Biochemist: Which surface does this minibinder cover? The target is an AHH domain-containing protein from Pseudomonadales, possibly just one domain of it.

Target: MIDPLGLCSSKLNNALGGTTGDHLQAHHVIPEQIWKNHTSFFSAIGLGGDMDKKENGVLMPESEAKAKQMGRMFYHCGSHTKYSEGVDFEVSRISTAYSAGTITDSVARDKIAALQNRNRVLLQAPGVPGITPKRLG

Starting binder: MSEEYRKFNIAAIVFLKRLAQGGDPDSEEIKKEAKEIAKAKEYGPNFLFKLYVESLSKEEKEKLIEIFKELAEKFPLLRKQIEKQIEFIKKN

Structural biologist: It covers target helices around Tyr83 and Leu122, plus loops carrying Phe74 and running from Pro126 to Lys134. All structures and binding changes here are computed, with no measurement to confirm them. Mutations are always in the binder, and the residues they contact are the target's. Each design is compared with the parent sequence, the best so far.

Biochemist: What does p.Ala11Asp + p.Lys17Ile + p.Gln21Asn do? Only Lys17, in helix 2, has a steady contact, with target Pro126.

Structural biologist: It is predicted to be helpful and becomes the parent sequence. Ile17 adds Val128, while Asn21 hydrogen-bonds to the Gly127 backbone and rests on Pro129. Both plausibly suit this nonpolar loop with its accessible backbone.

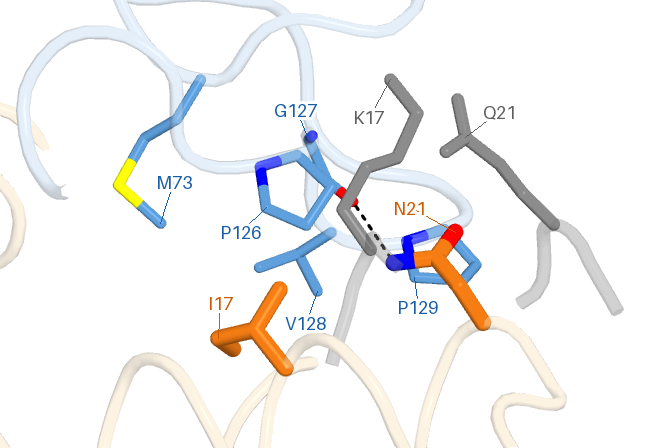
Mutations p.Lys17Ile and p.Gln21Asn near target Pro126, Gly127 and Val128, with old side chains gray, new ones orange and target residues blue. Throughout, dashed lines are the polar contacts of just the one model drawn; the description keeps to bonds found in a majority of the models.

Biochemist: And p.Pro45Ser + p.Asn46Gln + p.Phe47Ala + p.Tyr52Val? The first two are loop residues that graze the target. In helix 4, Phe47 covers Tyr83, Gly86, Val87 and Glu90, and Tyr52 meets Met73, Phe74, Val128 and Lys134.

Structural biologist: This is predicted to diminish binding greatly. Ala47 loses contact and Val52 keeps only Phe74. Small side chains probably cannot fill the space of two rings.

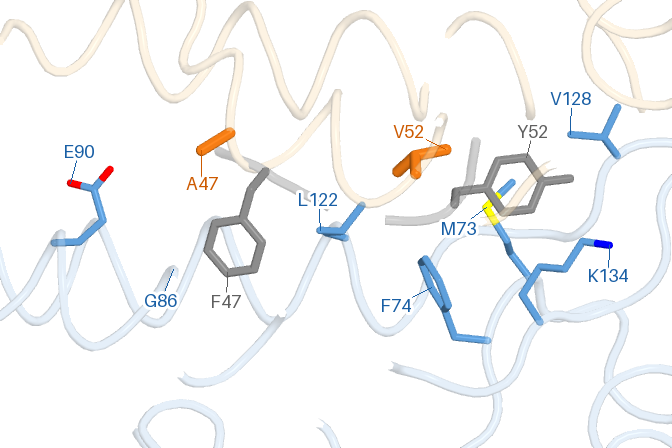
Mutations p.Tyr52Val and p.Phe47Ala with target Met73, Phe74 and Gly86.

Biochemist: In p.Glu3Arg + p.Phe8Gln + p.Gly44Trp, the two helix 1 residues start without steady contacts, and Gly44's backbone hydrogen-bonds to Arg118.

Structural biologist: That comes out ahead in the prediction and is carried forward. Gln8 reaches Ala114 and hydrogen-bonds to Asn117, Trp44 keeps the backbone bond, and binder Asp11 forms a salt bridge with Arg118. Better polar pairing may explain it.

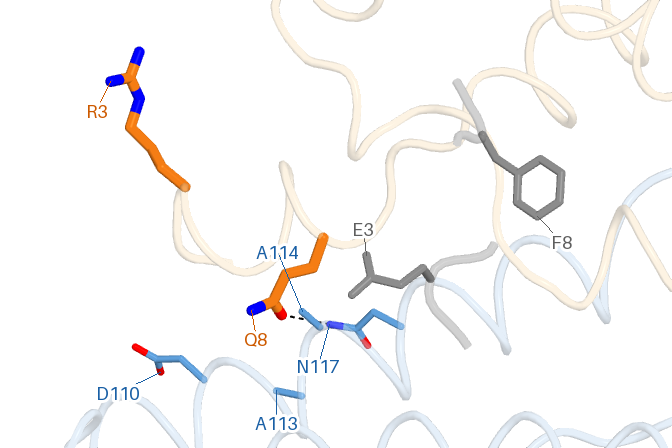
Mutations p.Phe8Gln and p.Glu3Arg, with target Ala114 and Asn117.

Biochemist: Then p.Asp11His + p.Glu42Arg + p.Tyr52Glu? Asp11 and the Glu42 backbone both engage Arg118, and Tyr52 has its four partners.

Structural biologist: It is expected to hurt badly. The binder shifts, both polar links disappear, and Glu52 touches only Phe74. A carboxylate probably suits that largely nonpolar site poorly.

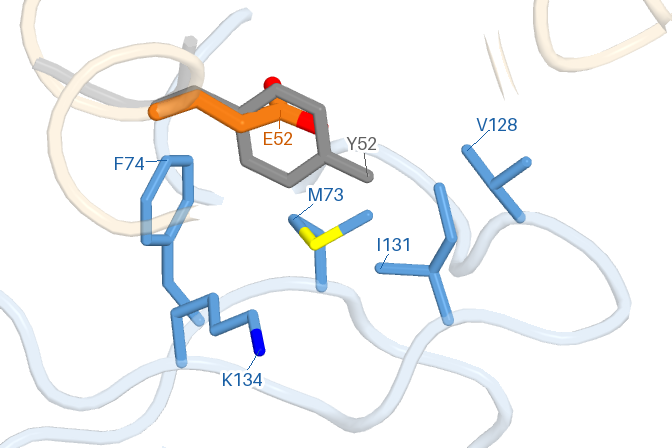
Mutation p.Tyr52Glu beside target Met73, Phe74 and Val128.

Biochemist: What about p.Val14Thr + p.Asn46Pro + p.Phe47Glu + p.Tyr52Phe? Val14 lies on Val121, Leu122 and Ala125, Asn46 is peripheral, and the rings sit on the Tyr83 helix and by Phe74.

Structural biologist: It is predicted to be harmful. Phe52 retains its partners, but Thr14 keeps only Val121. Glu47 leaves Tyr83 and sits near target Glu90, where like charges probably repel.

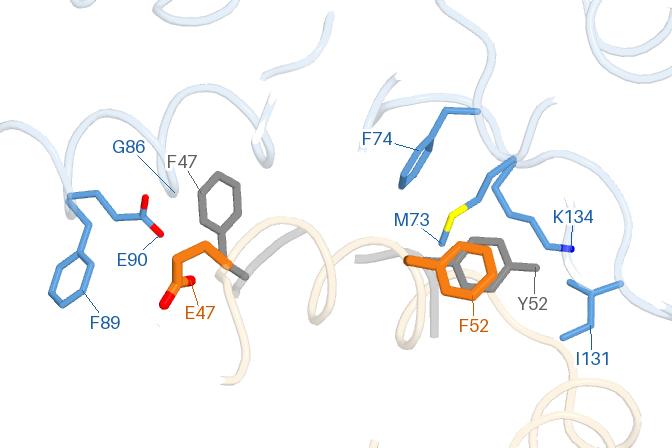
Mutations p.Tyr52Phe and p.Phe47Glu near target Phe74 and Glu90.

Biochemist: Consider p.Ile30Ser + p.Pro45Asp + p.Leu48Ile + p.Gln85Val. Only Leu48 has firm contacts, among Phe74, Tyr83, Asn119, Leu122 and Leu123.

Structural biologist: This is predicted to boost binding and becomes the parent sequence. Ile48 keeps the same neighbours, and binder Asp11 and Asn46 settle against Leu122. Isoleucine may fit this hydrophobic pocket better, but the contacts don't single out a cause.

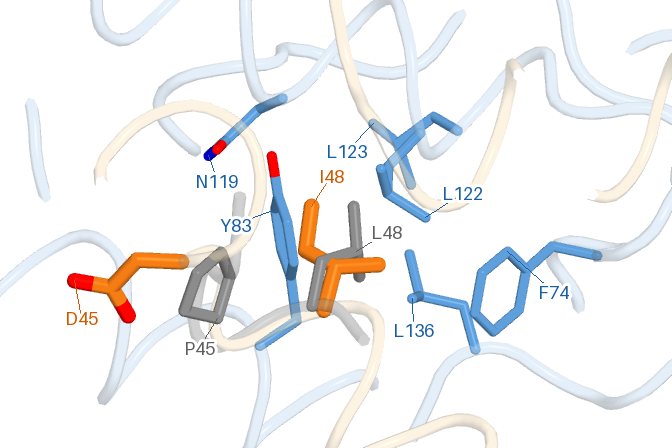
Mutations p.Leu48Ile and p.Pro45Asp, with target Phe74, Tyr83 and Leu122.

Biochemist: How does p.Gln8Tyr + p.Asn21Leu + p.Tyr52Phe fare? Gln8 touches Ala114, Asn21 bonds to Gly127, and Tyr52 bridges Phe74 and Val128.

Structural biologist: It comes out far behind in the prediction. Tyr8 loses contact, Leu21 cannot make the side-chain hydrogen bond, and Phe52 trades Val128 for Ile131. A looser grip on that loop may be responsible.

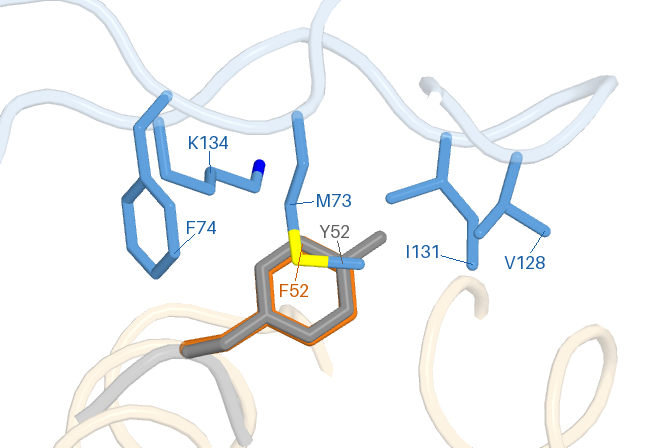
Mutation p.Tyr52Phe among target Phe74, Val128 and Ile131.

Biochemist: And p.Tyr5Phe + p.Ala20Arg + p.Phe47Leu? These touch Asn117, Pro129 and the Tyr83 helix, respectively.

Structural biologist: The design is predicted to be very harmful. Phe5 leaves Asn117, Arg20 stays on Pro129, and Leu47 loses Val87. Leucine may cover the helix less well than a flat ring.

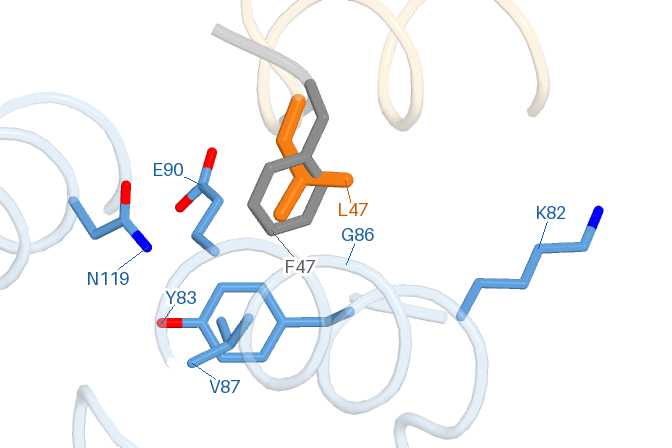
Mutation p.Phe47Leu facing target Tyr83, Gly86 and Val87.

Biochemist: Take p.Tyr52His + p.Ser55Gly + p.Leu64Met. Tyr52 and Ser55 share Lys134, while Tyr52 and helix 5's Leu64 share Val128.

Structural biologist: A large loss of binding is predicted. Met64 adds Ile131, but His52 loses Val128 and Gly55 hardly reaches Lys134. The smaller ring probably packs less well, and glycine may loosen the helix.

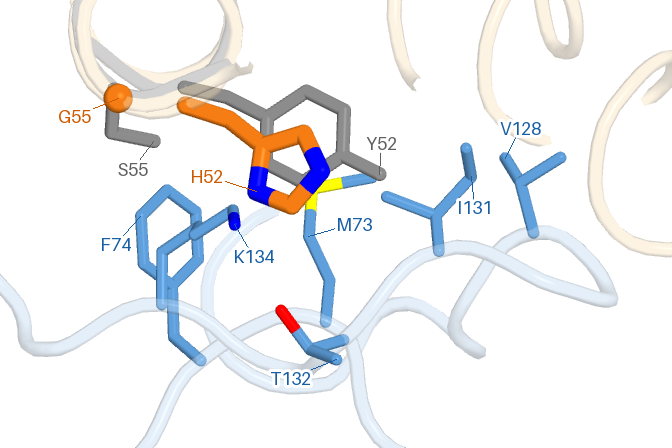
Mutations p.Tyr52His and p.Ser55Gly near target Val128 and Lys134.

Biochemist: What of p.Glu42Asp + p.Glu60His + p.Leu64Glu? Glu42 brushes Arg118 and Leu64 rests on Val128. Glu60 touches Ile131, hydrogen-bonds to Thr132 and forms a salt bridge with Lys134.

Structural biologist: It is expected to hurt severely, and no reliable bound arrangement emerges. Removing Lys134's acidic partner while putting a charge against Val128 could explain that.

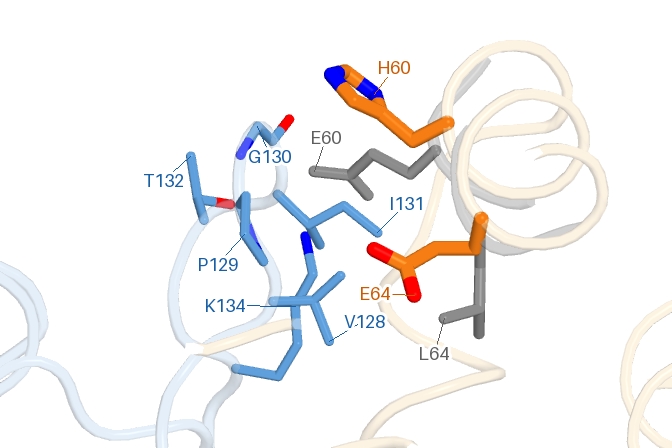
Mutations p.Glu60His and p.Leu64Glu overlaid on the parent pose, near target Val128, Thr132 and Lys134.

Biochemist: Now p.Asn21Thr + p.Leu51Lys + p.Leu64Arg. Asn21 bonds to Gly127, Leu51 lies on Lys82 and Tyr83, and Leu64 on Val128.

Structural biologist: This falls far behind in the prediction, with the binder's placement uncertain. Both leucines become positive near target lysines, which probably sacrifices packing and adds repulsion.

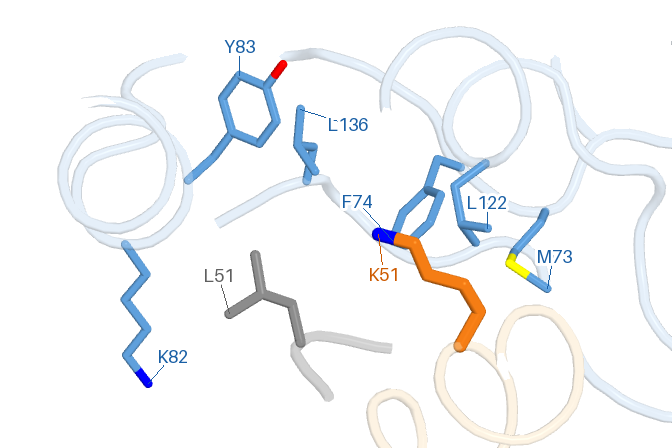
Mutation p.Leu51Lys overlaid on the parent pose, beside target Lys82 and Tyr83.

Biochemist: And p.Val14Asn + p.Ile17Met + p.Glu60Asp? Val14 covers Val121 and Leu122, Ile17 meets Met73, Pro126 and Val128, and Glu60 holds Thr132 and Lys134.

Structural biologist: It is predicted to diminish binding. Met17 keeps its partners, and Asn14 bonds to the Val121 backbone but leaves Leu122. Asp60 preserves the salt bridge yet misses Thr132, probably because it is shorter.

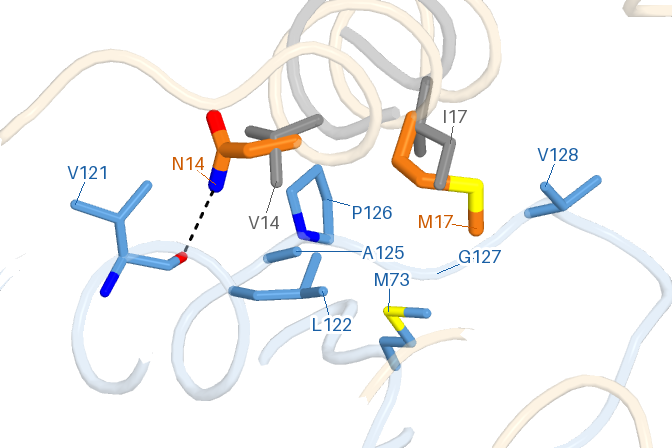
Mutations p.Ile17Met and p.Val14Asn with target Val121, Leu122 and Pro126.

Biochemist: In p.Ile17Val + p.Glu42Gln + p.Leu51Tyr, the old residues touch Met73 and the Pro126 loop, the edge of Arg118, and Lys82 and Tyr83, respectively.

Structural biologist: That is predicted to be harmless but no better, so the parent sequence stays. Val17 gives up Met73 and Tyr51 gives up Tyr83, suggesting some freedom of size at both positions.

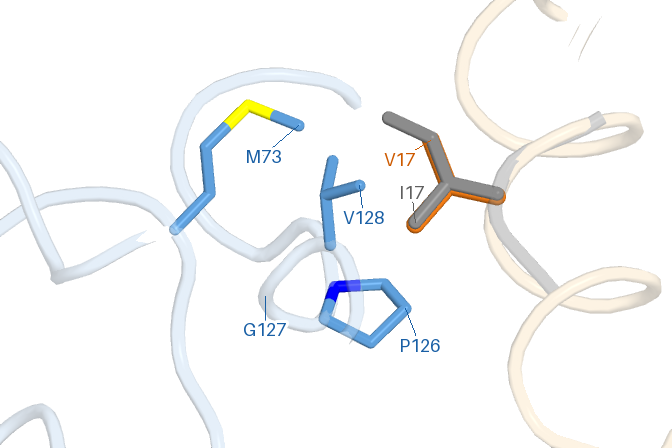
Mutation p.Ile17Val near target Met73, Pro126 and Val128.

Biochemist: What about p.Gln8Asn + p.Asn46Glu + p.Glu54Lys? Gln8 touches Ala114, Asn46 touches Leu122, and Glu54 skims Lys82.

Structural biologist: It is expected to hurt. All three contacts go, as does binder Glu60's bond to Thr132. Asn8 may be too short, and Lys54 may be repelled by Lys82.

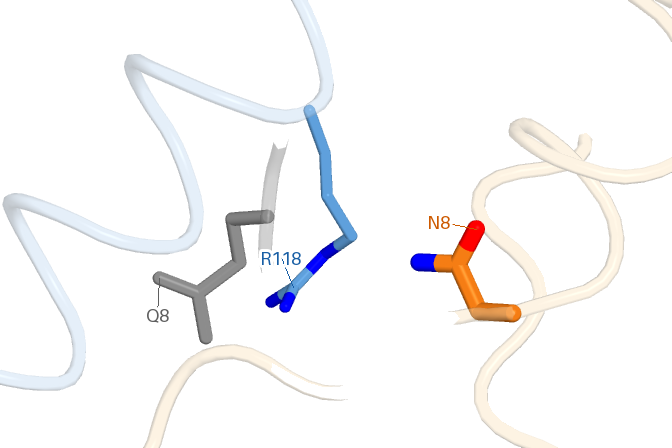
Mutation p.Gln8Asn with target Arg118.

Biochemist: Then p.Ile17Val + p.Ile48Asn + p.Glu54Ser? Ile17 lies by Pro126, Ile48 fills the pocket between Phe74 and Leu123, and Glu54 skims Lys82.

Structural biologist: It comes out behind in the prediction. Asn48 hydrogen-bonds to Asn119 but loses Phe74 and Leu123. Since Val17 is tolerated in the earlier design, a polar group in the pocket is the likelier cause.

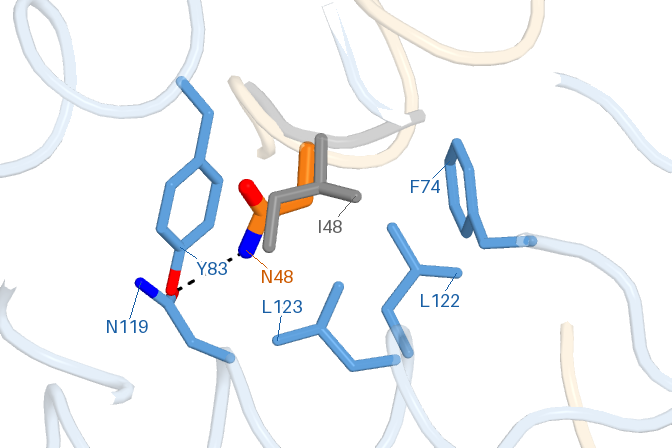
Mutation p.Ile48Asn among target Phe74, Asn119 and Leu123.

Biochemist: And p.Ser2Ala + p.Tyr5Ser + p.Arg18Gln? Ser2 has no steady partner, Tyr5 touches Asn117, and Arg18 grazes Pro126.

Structural biologist: Predicted binding is essentially unchanged, and the design isn't kept. Ser5 loses Asn117 while Gln18 settles on Pro126. These rim contacts probably matter little.

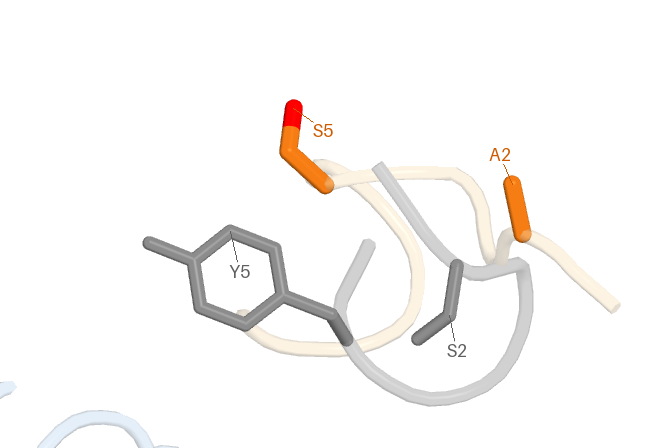
Mutations p.Tyr5Ser and p.Ser2Ala, with no target residue close enough to draw.

Biochemist: Consider p.Ile48Val + p.Tyr52Arg + p.Lys63Arg + p.Leu64Met. Ile48 and Tyr52 share Phe74, Lys63 brushes Pro129 and Ile131, and Leu64 meets Val128.

Structural biologist: It is predicted to be severely harmful, leaving no dependable pose. Valine may underfill the pocket, and Arg52 would replace a ring with positive charge near Lys134.

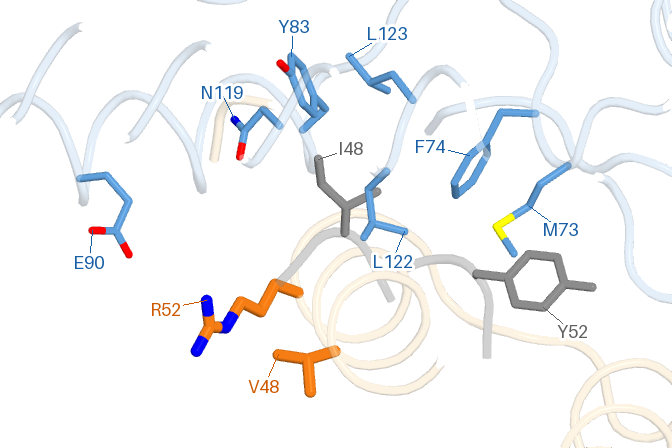
Mutations p.Tyr52Arg and p.Ile48Val overlaid on the parent pose, with target Met73, Phe74 and Leu122.

Biochemist: How about p.Tyr5Phe + p.Val14Tyr + p.Phe47Trp + p.Leu51Ile? Tyr5 touches Asn117, Val14 covers Val121 and Leu122, and the other two flank Tyr83.

Structural biologist: It comes out level in the prediction, so the parent sequence stands. Tyr14 adds Ala125 and Pro126, and Trp47 hydrogen-bonds to Glu90, but binder residues 8, 20 and 46 lose contacts. Larger rings seem to fit without a net gain.

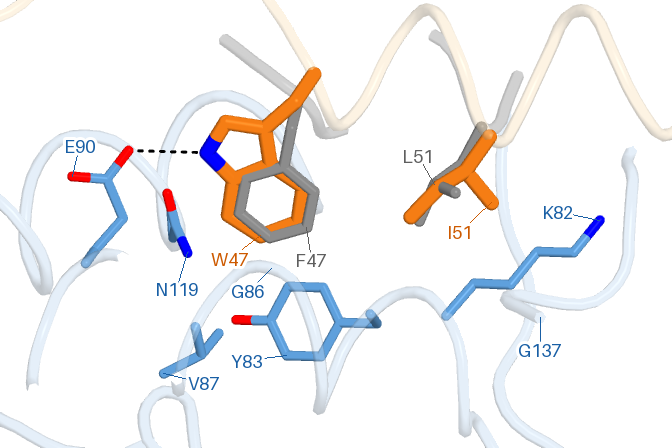
Mutations p.Phe47Trp and p.Leu51Ile beside target Lys82, Tyr83 and Glu90.

Biochemist: And p.Asp11Gln + p.Phe47Tyr + p.Leu51Gln + p.Ser55Pro? Asp11 touches Leu122, Phe47 and Leu51 share Tyr83, and Ser55 meets Lys134.

Structural biologist: It is expected to hurt greatly. The binder shifts, and both Tyr47 and Gln51 leave Tyr83, although Tyr47 bonds to Asn119. Added polarity may disrupt the packing, and proline may distort helix 4.

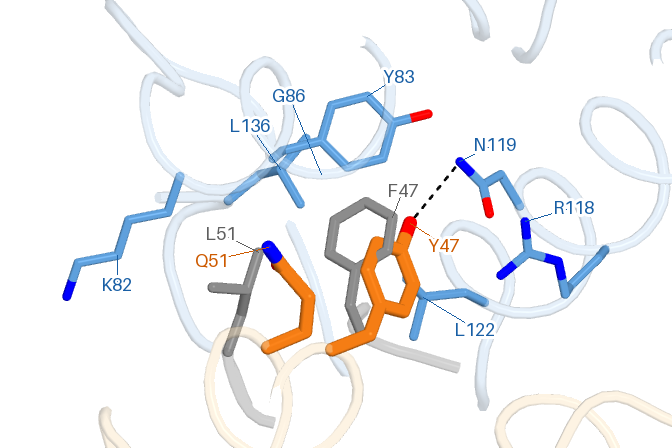
Mutations p.Phe47Tyr and p.Leu51Gln near target Tyr83, Asn119 and Leu122.

Biochemist: Which design is best overall?

Structural biologist: The one completed by p.Ile30Ser + p.Pro45Asp + p.Leu48Ile + p.Gln85Val, which also carries p.Ala11Asp + p.Lys17Ile + p.Gln21Asn and p.Glu3Arg + p.Phe8Gln + p.Gly44Trp. It is predicted to bind far better than the start, with a confidently modelled interface.

Final binder: MSREYRKQNIDAIVFLIRLANGGDPDSEESKKEAKEIAKAKEYWDNFIFKLYVESLSKEEKEKLIEIFKELAEKFPLLRKQIEKVIEFIKKN

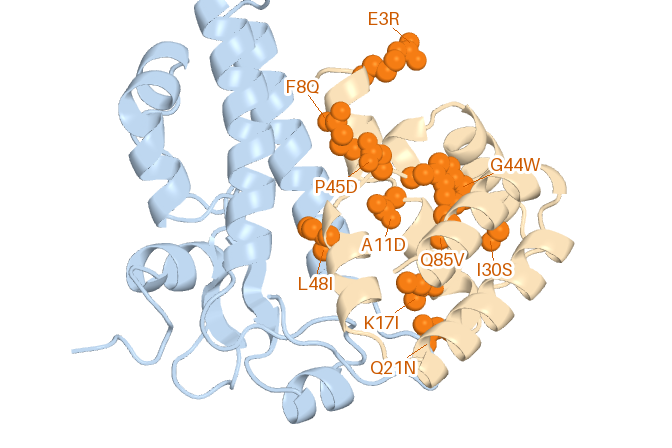
The final complex, with the target pale blue, the binder pale orange and side chains that differ from the start as orange spheres.

Biochemist: So what does this target want from a binder?

Structural biologist: Mutations come in groups, so individual preferences are inferences. The predictions favor a hydrophobic core on binder helix 4: phenylalanine or tryptophan at 47 and a large, mostly nonpolar residue at 51 on the target's Tyr83 helix, isoleucine at 48 in the Phe74 and Leu122 pocket, and tyrosine at 52. Every design replacing that tyrosine falls behind.

Around the core, they favor hydrophobic side chains at binder positions 14, 17 and 64, against target Val121, Pro126 and Val128. They also favor polar groups with the reach to meet a partner: binder Gln8 near target Asn117, Asn21 at the Gly127 backbone, and Glu60 at Thr132 and Lys134. They disfavor shrinking the core or making it polar, charging position 64, placing like charges near target Glu90, Lys82 or Lys134, and putting glycine or proline at binder position 55.